Interviewer: What is the target, and where does the binder sit?

Designer: It is a CheW-like domain-containing protein from Cyanobacteriota, possibly just one domain of it. The site spans strands, loops and a short helical stretch, and a 77-residue minibinder lays two helices across it. All structures and effects here are computed rather than measured, by comparing how favorable the predicted interfaces look.

Interviewer: The target's sequence is: MQISPTPSTQTLKTADRLQQLLPDVFNPKTVAGEQFLRVQLTPDLTIALALSWVEESLLLPTQLVTPMPNMSPSMMGLMSSKDQVFWAINLAQLLELPMVLEPSQYYEVVVIRALPSNVDQSSTKENINADEELYLGLVVPKIRSSVRLSPDDIVSPVDEVDASLHPYLSGQVVIDDEVILVLSAEAIGAARSLTSAEF

The starting binder, our first reference, is: SIEEAARQIARILADAMRSAPDDEILYYLRRVLEKVELSSGYRFEARIEDGKIVVDVFARSPDGGDRQVARVEVPLN

Predicted complex (target, then binder):
Amino acid sequence: MQISPTPSTQTLKTADRLQQLLPDVFNPKTVAGEQFLRVQLTPDLTIALALSWVEESLLLPTQLVTPMPNMSPSMMGLMSSKDQVFWAINLAQLLELPMVLEPSQYYEVVVIRALPSNVDQSSTKENINADEELYLGLVVPKIRSSVRLSPDDIVSPVDEVDASLHPYLSGQVVIDDEVILVLSAEAIGAARSLTSAEF
Amino acid sequence: SIEEAARQIARILADAMRSAPDDEILYYLRRVLEKVELSSGYRFEARIEDGKIVVDVFARSPDGGDRQVARVEVPLN
């Protein structure tokens, strides 16, 4: 009574049965590519950031950004989220794109993780350890939906890409006749000069 | 934690405004802290003392009996 070969598939792990009933939802390994968050920077330019570098996206009341003196124009001020304080950066302005944020009660903000590459190397890991992960708030005109991109679809940009974008550019992809530039959140985080006041 | 947020703010101000007068540092420090107060149940008191930024952190009470829960100190160098 004990072993029936046919029911052995039913006596297997419940996970195997769920996979048969819940196809791709239960087994995401069948979905190729990595997730990217699309962000529109100008009416004609959409970029993509690897979602693995995105901590969150939010609508931030504009009055919660505190401007600071003697900062580069792209550094809008300090913001906070989840008991962390970090810089709010006008991304289009950092990239030298001709874009002016529309007046609004809220900023659209993509919070990214940034590596601690500043000269503040007191050489102790404690100042930049995991409990104090560095974040940046990228203020953008419009956050769009995410998209899954295969690494094979991301190619080196050979087209006319503004030279100002080159330090941040990881590649490009074409989706439905739209060129989407893939930017490196790591490069964006490394490019900010938070304490440099050179006006 | 709120204590860590206060420390981060003080550290950023100390680095960004290293050469500024104390009253200018305090002005911006207080403006940033006020924004955090709007989104939290805490209140802050900030001063510069003996070459350090000092921020006292209070948990707000509806009864007006705020309780100090932390103090952070960050050198100005």

What happens with the binder substitution Ile12 to Phe?

Designer: Ile12, in the first helix, rests against the target's Leu78 and Trp87. Predicted affinity decreases sharply. The variant cannot be placed reliably, so there are no contacts to read, but the ring may be too bulky here.

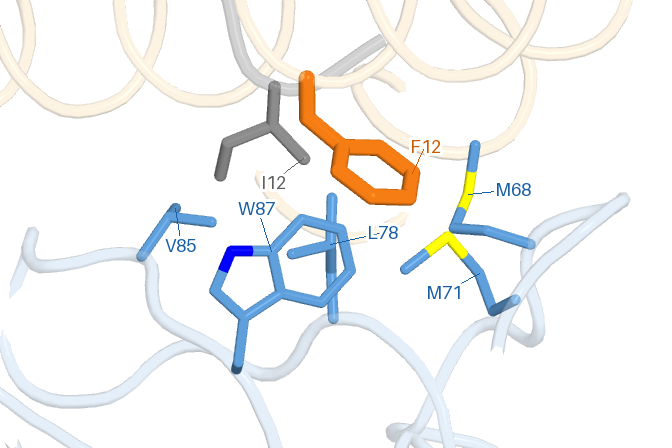
Ile12 to Phe, with the old side chain gray, the new one orange, and target residues including Leu78 and Trp87 blue. Here and below, any dashes link polar atoms that lie close in one sampled model; some don't hold up in repeat predictions, and the text doesn't count them.

Interviewer: And Ile12 to Val together with Tyr28 to Phe?

Designer: Ile12 meets the target's Leu78 and Trp87, while Tyr28, in the second helix, lies against its Met68 and Pro69. This is a far poorer predicted binder, again without a dependable placement. Losing a methyl group, a hydroxyl or both could be responsible.

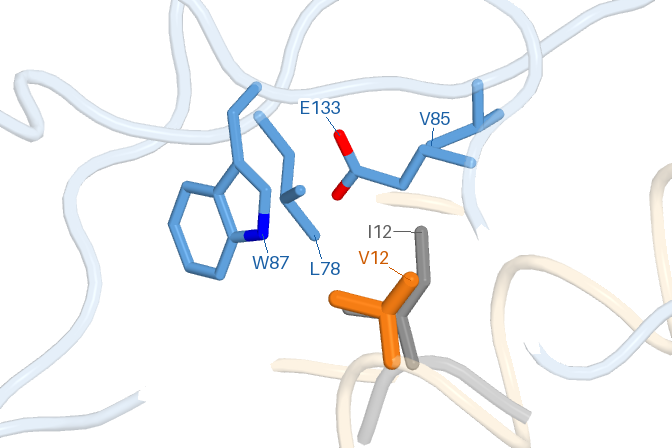
Ile12 to Val, near target Leu78, Val85 and Trp87.

Interviewer: What about Ser39 to Gln?

Designer: Ser39, in the second helix, has no consistent target partner. The substitution is predicted to improve binding and enters the reference. Glutamine touches the target's Leu64 and hydrogen bonds to its Ser80, backbone included, probably because it spans a gap that serine cannot.

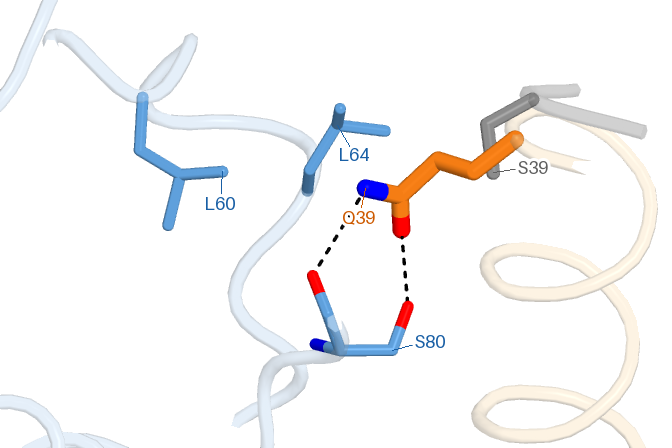
Ser39 to Gln, with target Leu64 and Ser80.

Interviewer: How does Glu4 to Arg fare?

Designer: Glu4, early in the first helix, makes no lasting contact, though it starts out near the target's similarly charged Glu132. Predicted affinity increases, and Arg4 is carried forward. It forms a salt bridge with target Asp131, suggesting that positive charge suits this acidic loop.

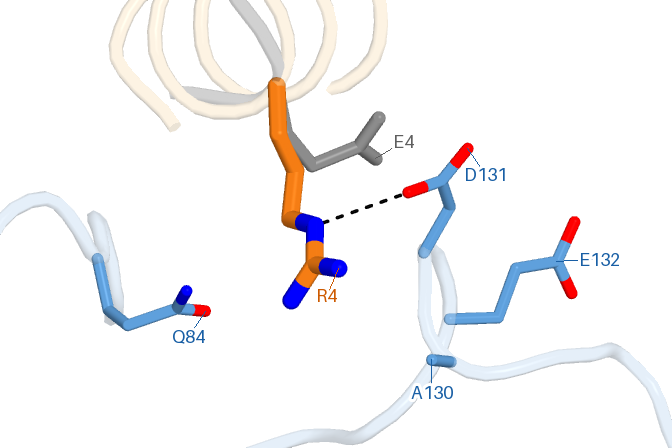
Glu4 to Arg, with target Asp131 and Glu132.

Interviewer: The next step is Val32 to Ile. What does that do?

Designer: Val32, in the second helix, sits against the target's Thr66 and Leu78. The predicted effect is negative, so valine stays. Isoleucine keeps both partners, but binder Met17 loses target Pro69. The extra bulk may disturb the neighboring fit.

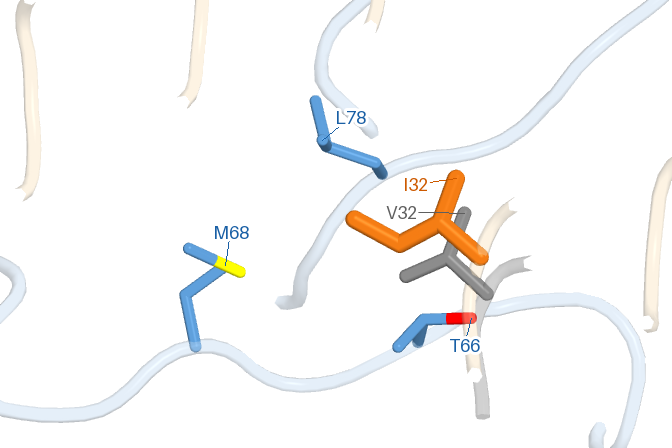
Val32 to Ile, beside target Thr66 and Leu78.

Interviewer: And Leu13 to Ile?

Designer: Leu13, in the first helix, contacts the target's Met68. Predicted binding is essentially unchanged, and the reference keeps leucine. Isoleucine reaches the same methionine, so either hydrophobic shape seems adequate.

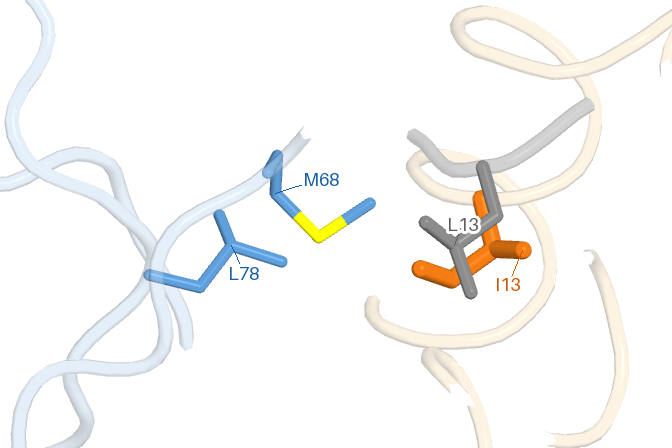
Leu13 to Ile, with target Met68 and Leu78.

Interviewer: What comes of Arg4 to Asp?

Designer: Arg4 pairs with the target's Asp131. The variant is predicted to bind more weakly and is set aside. Aspartate finds no regular partner. Both acidic residues trail arginine here, which fits a preference for complementary charge.

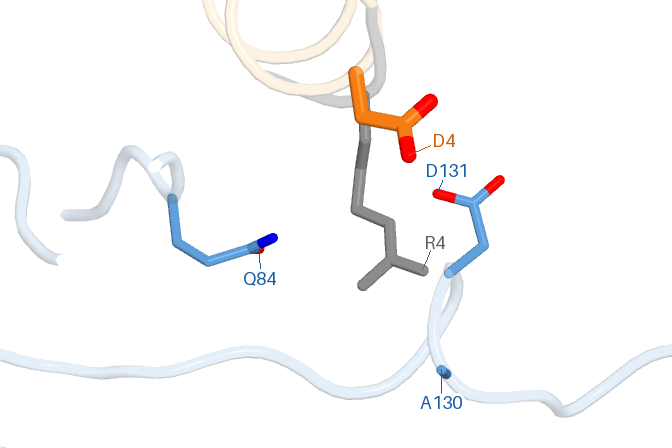
Arg4 to Asp, near target Gln84 and Asp131.

Interviewer: How about Val36 to Ile?

Designer: Val36, in the second helix, only grazes the target's Ser80 and Val85. The predicted effect is neutral, and valine remains. Isoleucine's contacts are just as marginal, so the added carbon apparently buries little.

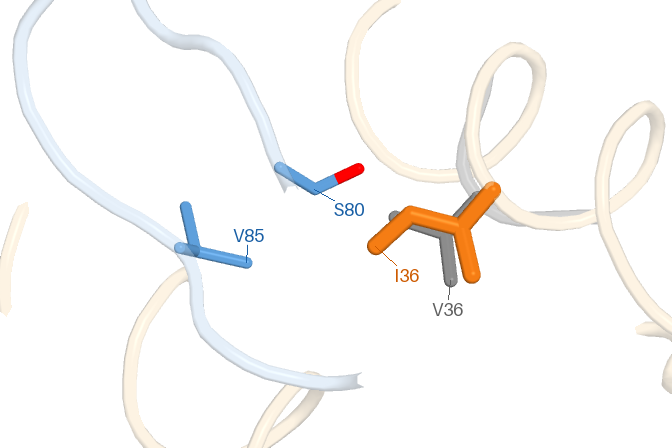
Val36 to Ile, with target Ser80 and Val85.

Interviewer: What does Asp15 to Arg do?

Designer: Asp15, in the first helix, has no stable hold on the target. This variant is predicted to bind more tightly and becomes the reference. Arginine brushes the target's Glu133 and Phe199, and binder Ile12 gains contact with Glu133. With such light direct contact, the benefit may come from reversing a negative charge beside the acidic loop.

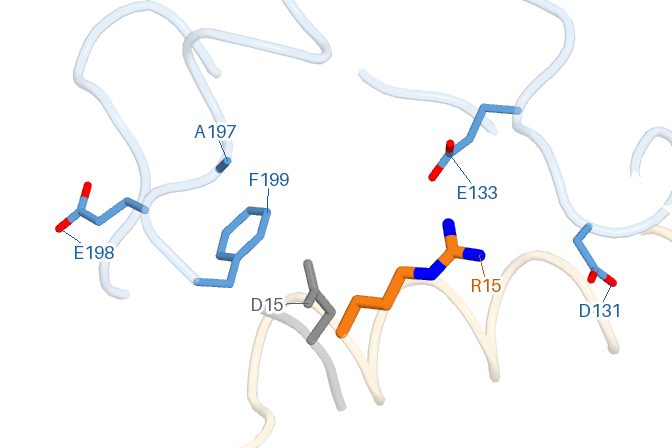
Asp15 to Arg, with target Asp131, Glu133 and Phe199.

Interviewer: And Tyr28 to Gly?

Designer: Tyr28 covers the target's Met68 and Pro69. The substitution is predicted to impair binding severely and is dropped. Glycine scarcely reaches Met68, and the binder shifts. Its Ile12 gains target Val85 but loses Glu133, while its Ala5 and Met17 lose target Asp83 and Met68, respectively. The ring probably helps seat the whole binder, and glycine may also loosen the helix.

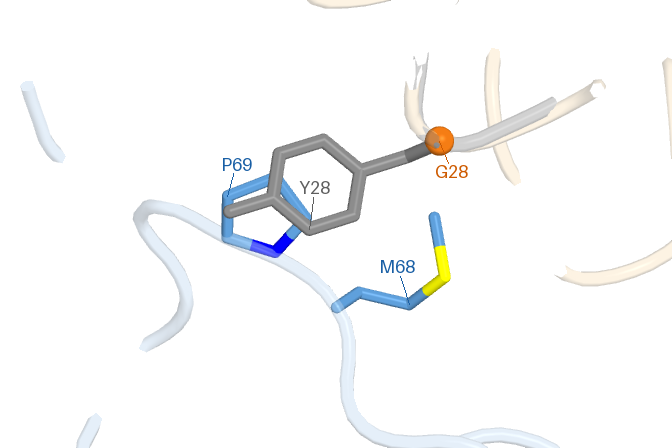
Tyr28 to Gly, with target Met68 and Pro69 and the old binder superimposed on the new pose.

Interviewer: What happens with Arg11 to His?

Designer: In the current reference, Arg11 in the first helix forms a salt bridge with the target's Asp131. Predicted affinity holds about level, and arginine stays. Histidine still leans on Asp131 without the bridge, suggesting that this ion pair is dispensable.

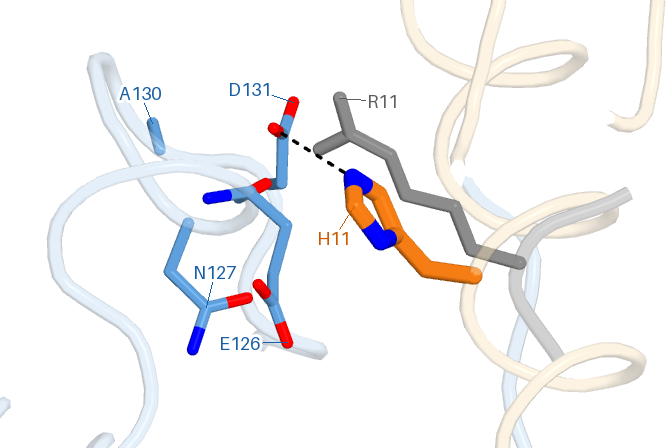
Arg11 to His, near target Ala130 and Asp131.

Interviewer: And Arg11 to Glu?

Designer: This replaces the same partner of target Asp131. The result is a poorer predicted binder, which is not kept. Glutamate makes no persistent contact, and binder Ala5, Ile12 and Lys35 lose target Asp83, Glu133 and Gln63, respectively. Since histidine is tolerated, repulsion from the acidic loop is a likelier cause than the missing bridge.

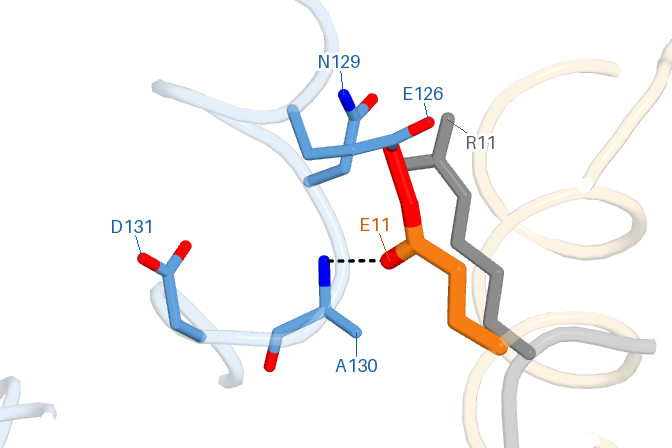
Arg11 to Glu, near target Glu126 and Asp131.

Interviewer: Where does Glu24 to Leu lead?

Designer: Glu24, in the second helix, just skims the target's Pro69. Predicted binding is much the same, so the reference stands. Leucine and binder Met17 both pick up target Phe199, and the contacts do not explain why this brings no gain.

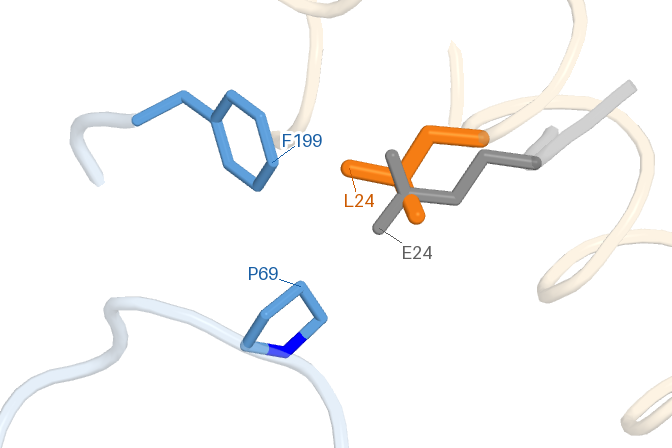
Glu24 to Leu, with target Pro69 and Phe199.

Interviewer: What about Glu24 to Pro?

Designer: This step starts from the same faint contact with target Pro69. The predicted effect is strongly negative, so glutamate remains. Proline has no regular partner, binder Gln8 loses its hydrogen bond to target Gln84, and binder Ile12 and Met17 part from target Glu133 and Met68. As leucine is tolerated, proline's constrained backbone may be distorting the helix.

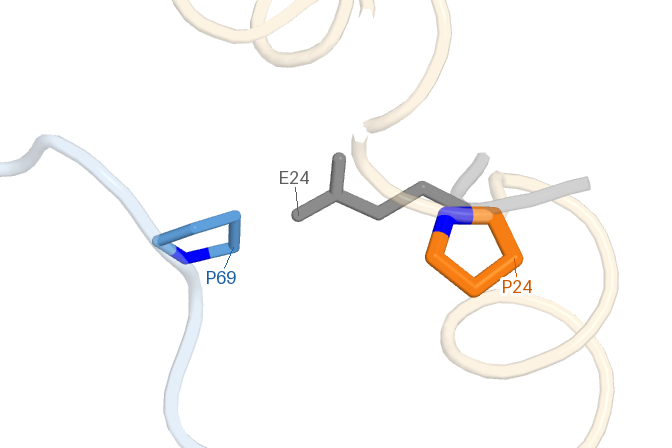
Glu24 to Pro, beside target Pro69.

Interviewer: How do Ile9 to Ala and Ser40 to Thr do together?

Designer: Ile9, in the first helix, touches the target's Val85, while Ser40, in the second, has no consistent contact. The pair is predicted to improve binding, and both join the reference. Alanine still meets Val85, and threonine grazes target Asp83. Binder Gln8 and Ile12 gain packing against target Gln84 and Val85. A smaller residue may let the first helix settle closer, but neither substitution can be credited alone.

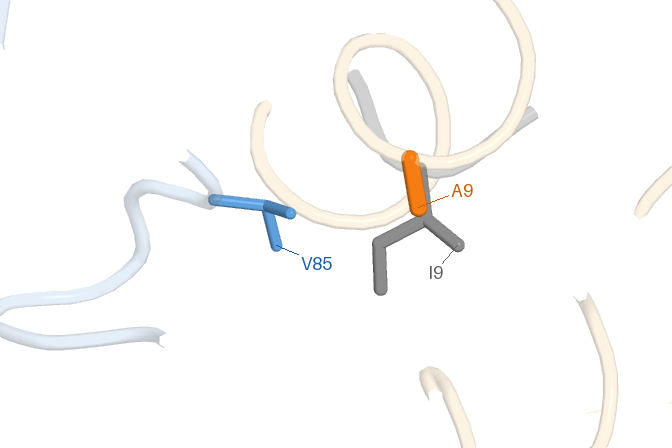
Ile9 to Ala, beside target Val85.

Interviewer: And Ser1 to Asp?

Designer: Ser1, at the binder's tip, lightly contacts the target's Asp83. Predicted affinity hardly moves, and serine stays. Aspartate hydrogen bonds to Asp83 through its own backbone, which may be worth little at a flexible chain end.

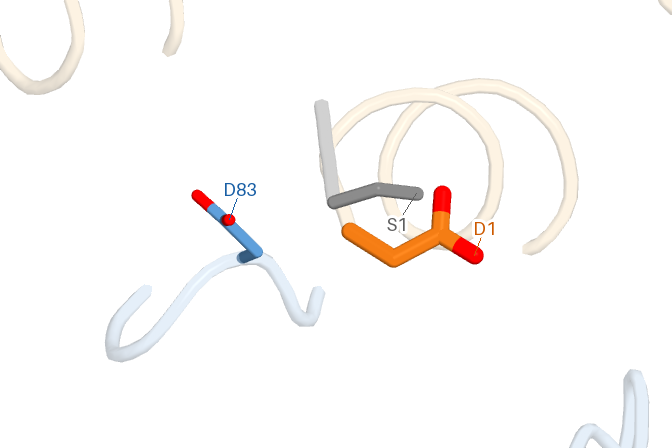
Ser1 to Asp, with target Asp83.

Interviewer: What does Gln8 to Arg change?

Designer: Gln8, in the first helix, hydrogen bonds to the target's Gln84 and the backbone of its Val85. The variant is predicted to bind about equally well and is not adopted. Arginine gives up those bonds and lies against Val85, which perhaps compensates.

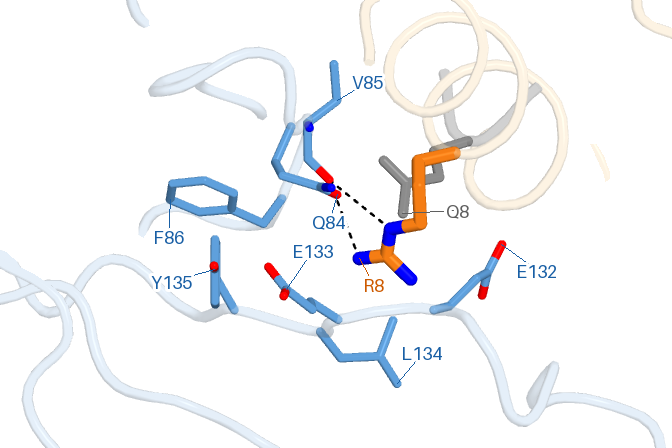
Gln8 to Arg, with target Gln84, Val85 and Glu132.

Interviewer: How does Lys35 to Arg compare?

Designer: Lys35, in the second helix, runs along the target's Gln63 and Leu64. The predicted effect is negligible, so lysine stays. Arginine touches target Leu64 and Thr66 and hydrogen bonds to Thr66 and the Gln63 backbone. Those bonds may merely replace bonds to water.

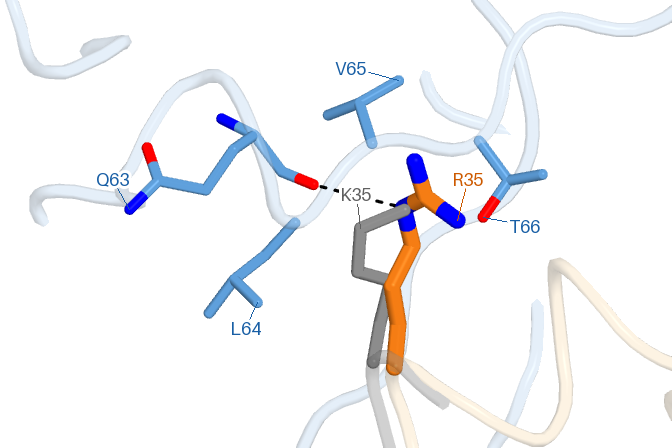
Lys35 to Arg, with target Gln63, Leu64 and Thr66.

Interviewer: Which design ranks highest overall?

Designer: The one combining Glu4 to Arg, Ile9 to Ala, Asp15 to Arg, Ser39 to Gln and Ser40 to Thr. It is a far better predicted binder than the start, with a confidently modelled interface.

Its sequence is: SIERAARQAARILARAMRSAPDDEILYYLRRVLEKVELQTGYRFEARIEDGKIVVDVFARSPDGGDRQVARVEVPLN

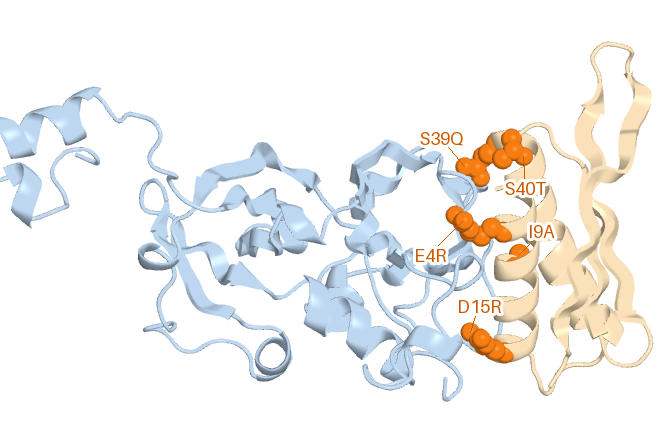
The whole final complex, with the target pale blue, the binder pale orange, and side chains that differ from the start as orange spheres.

Interviewer: So what does this target want from a binder?

Designer: The predictions favor a closely fitted hydrophobic center. That means binder Ile12 against target Leu78, Val85 and Trp87, binder Val32 against target Thr66 and Leu78, and binder Tyr28 and Met17 over target Met68 and Pro69, with leucine or isoleucine at position 13. At the edge, they favor glutamine at 39 to reach target Ser80, and alanine at 9 paired with threonine at 40.

Near the acidic loop, they favor arginine at binder positions 4 and 15, and arginine or histidine at 11. Overall charge probably matters more than any one pairing, since in the final model binder Arg4 rests on target Gln84, while binder Arg7 and Arg11 bridge to target Asp131 and Glu132.

They argue against acidic residues at 4, 11 and 15, extra bulk at 12 or 32, glycine in place of the ring at 28, and proline at 24.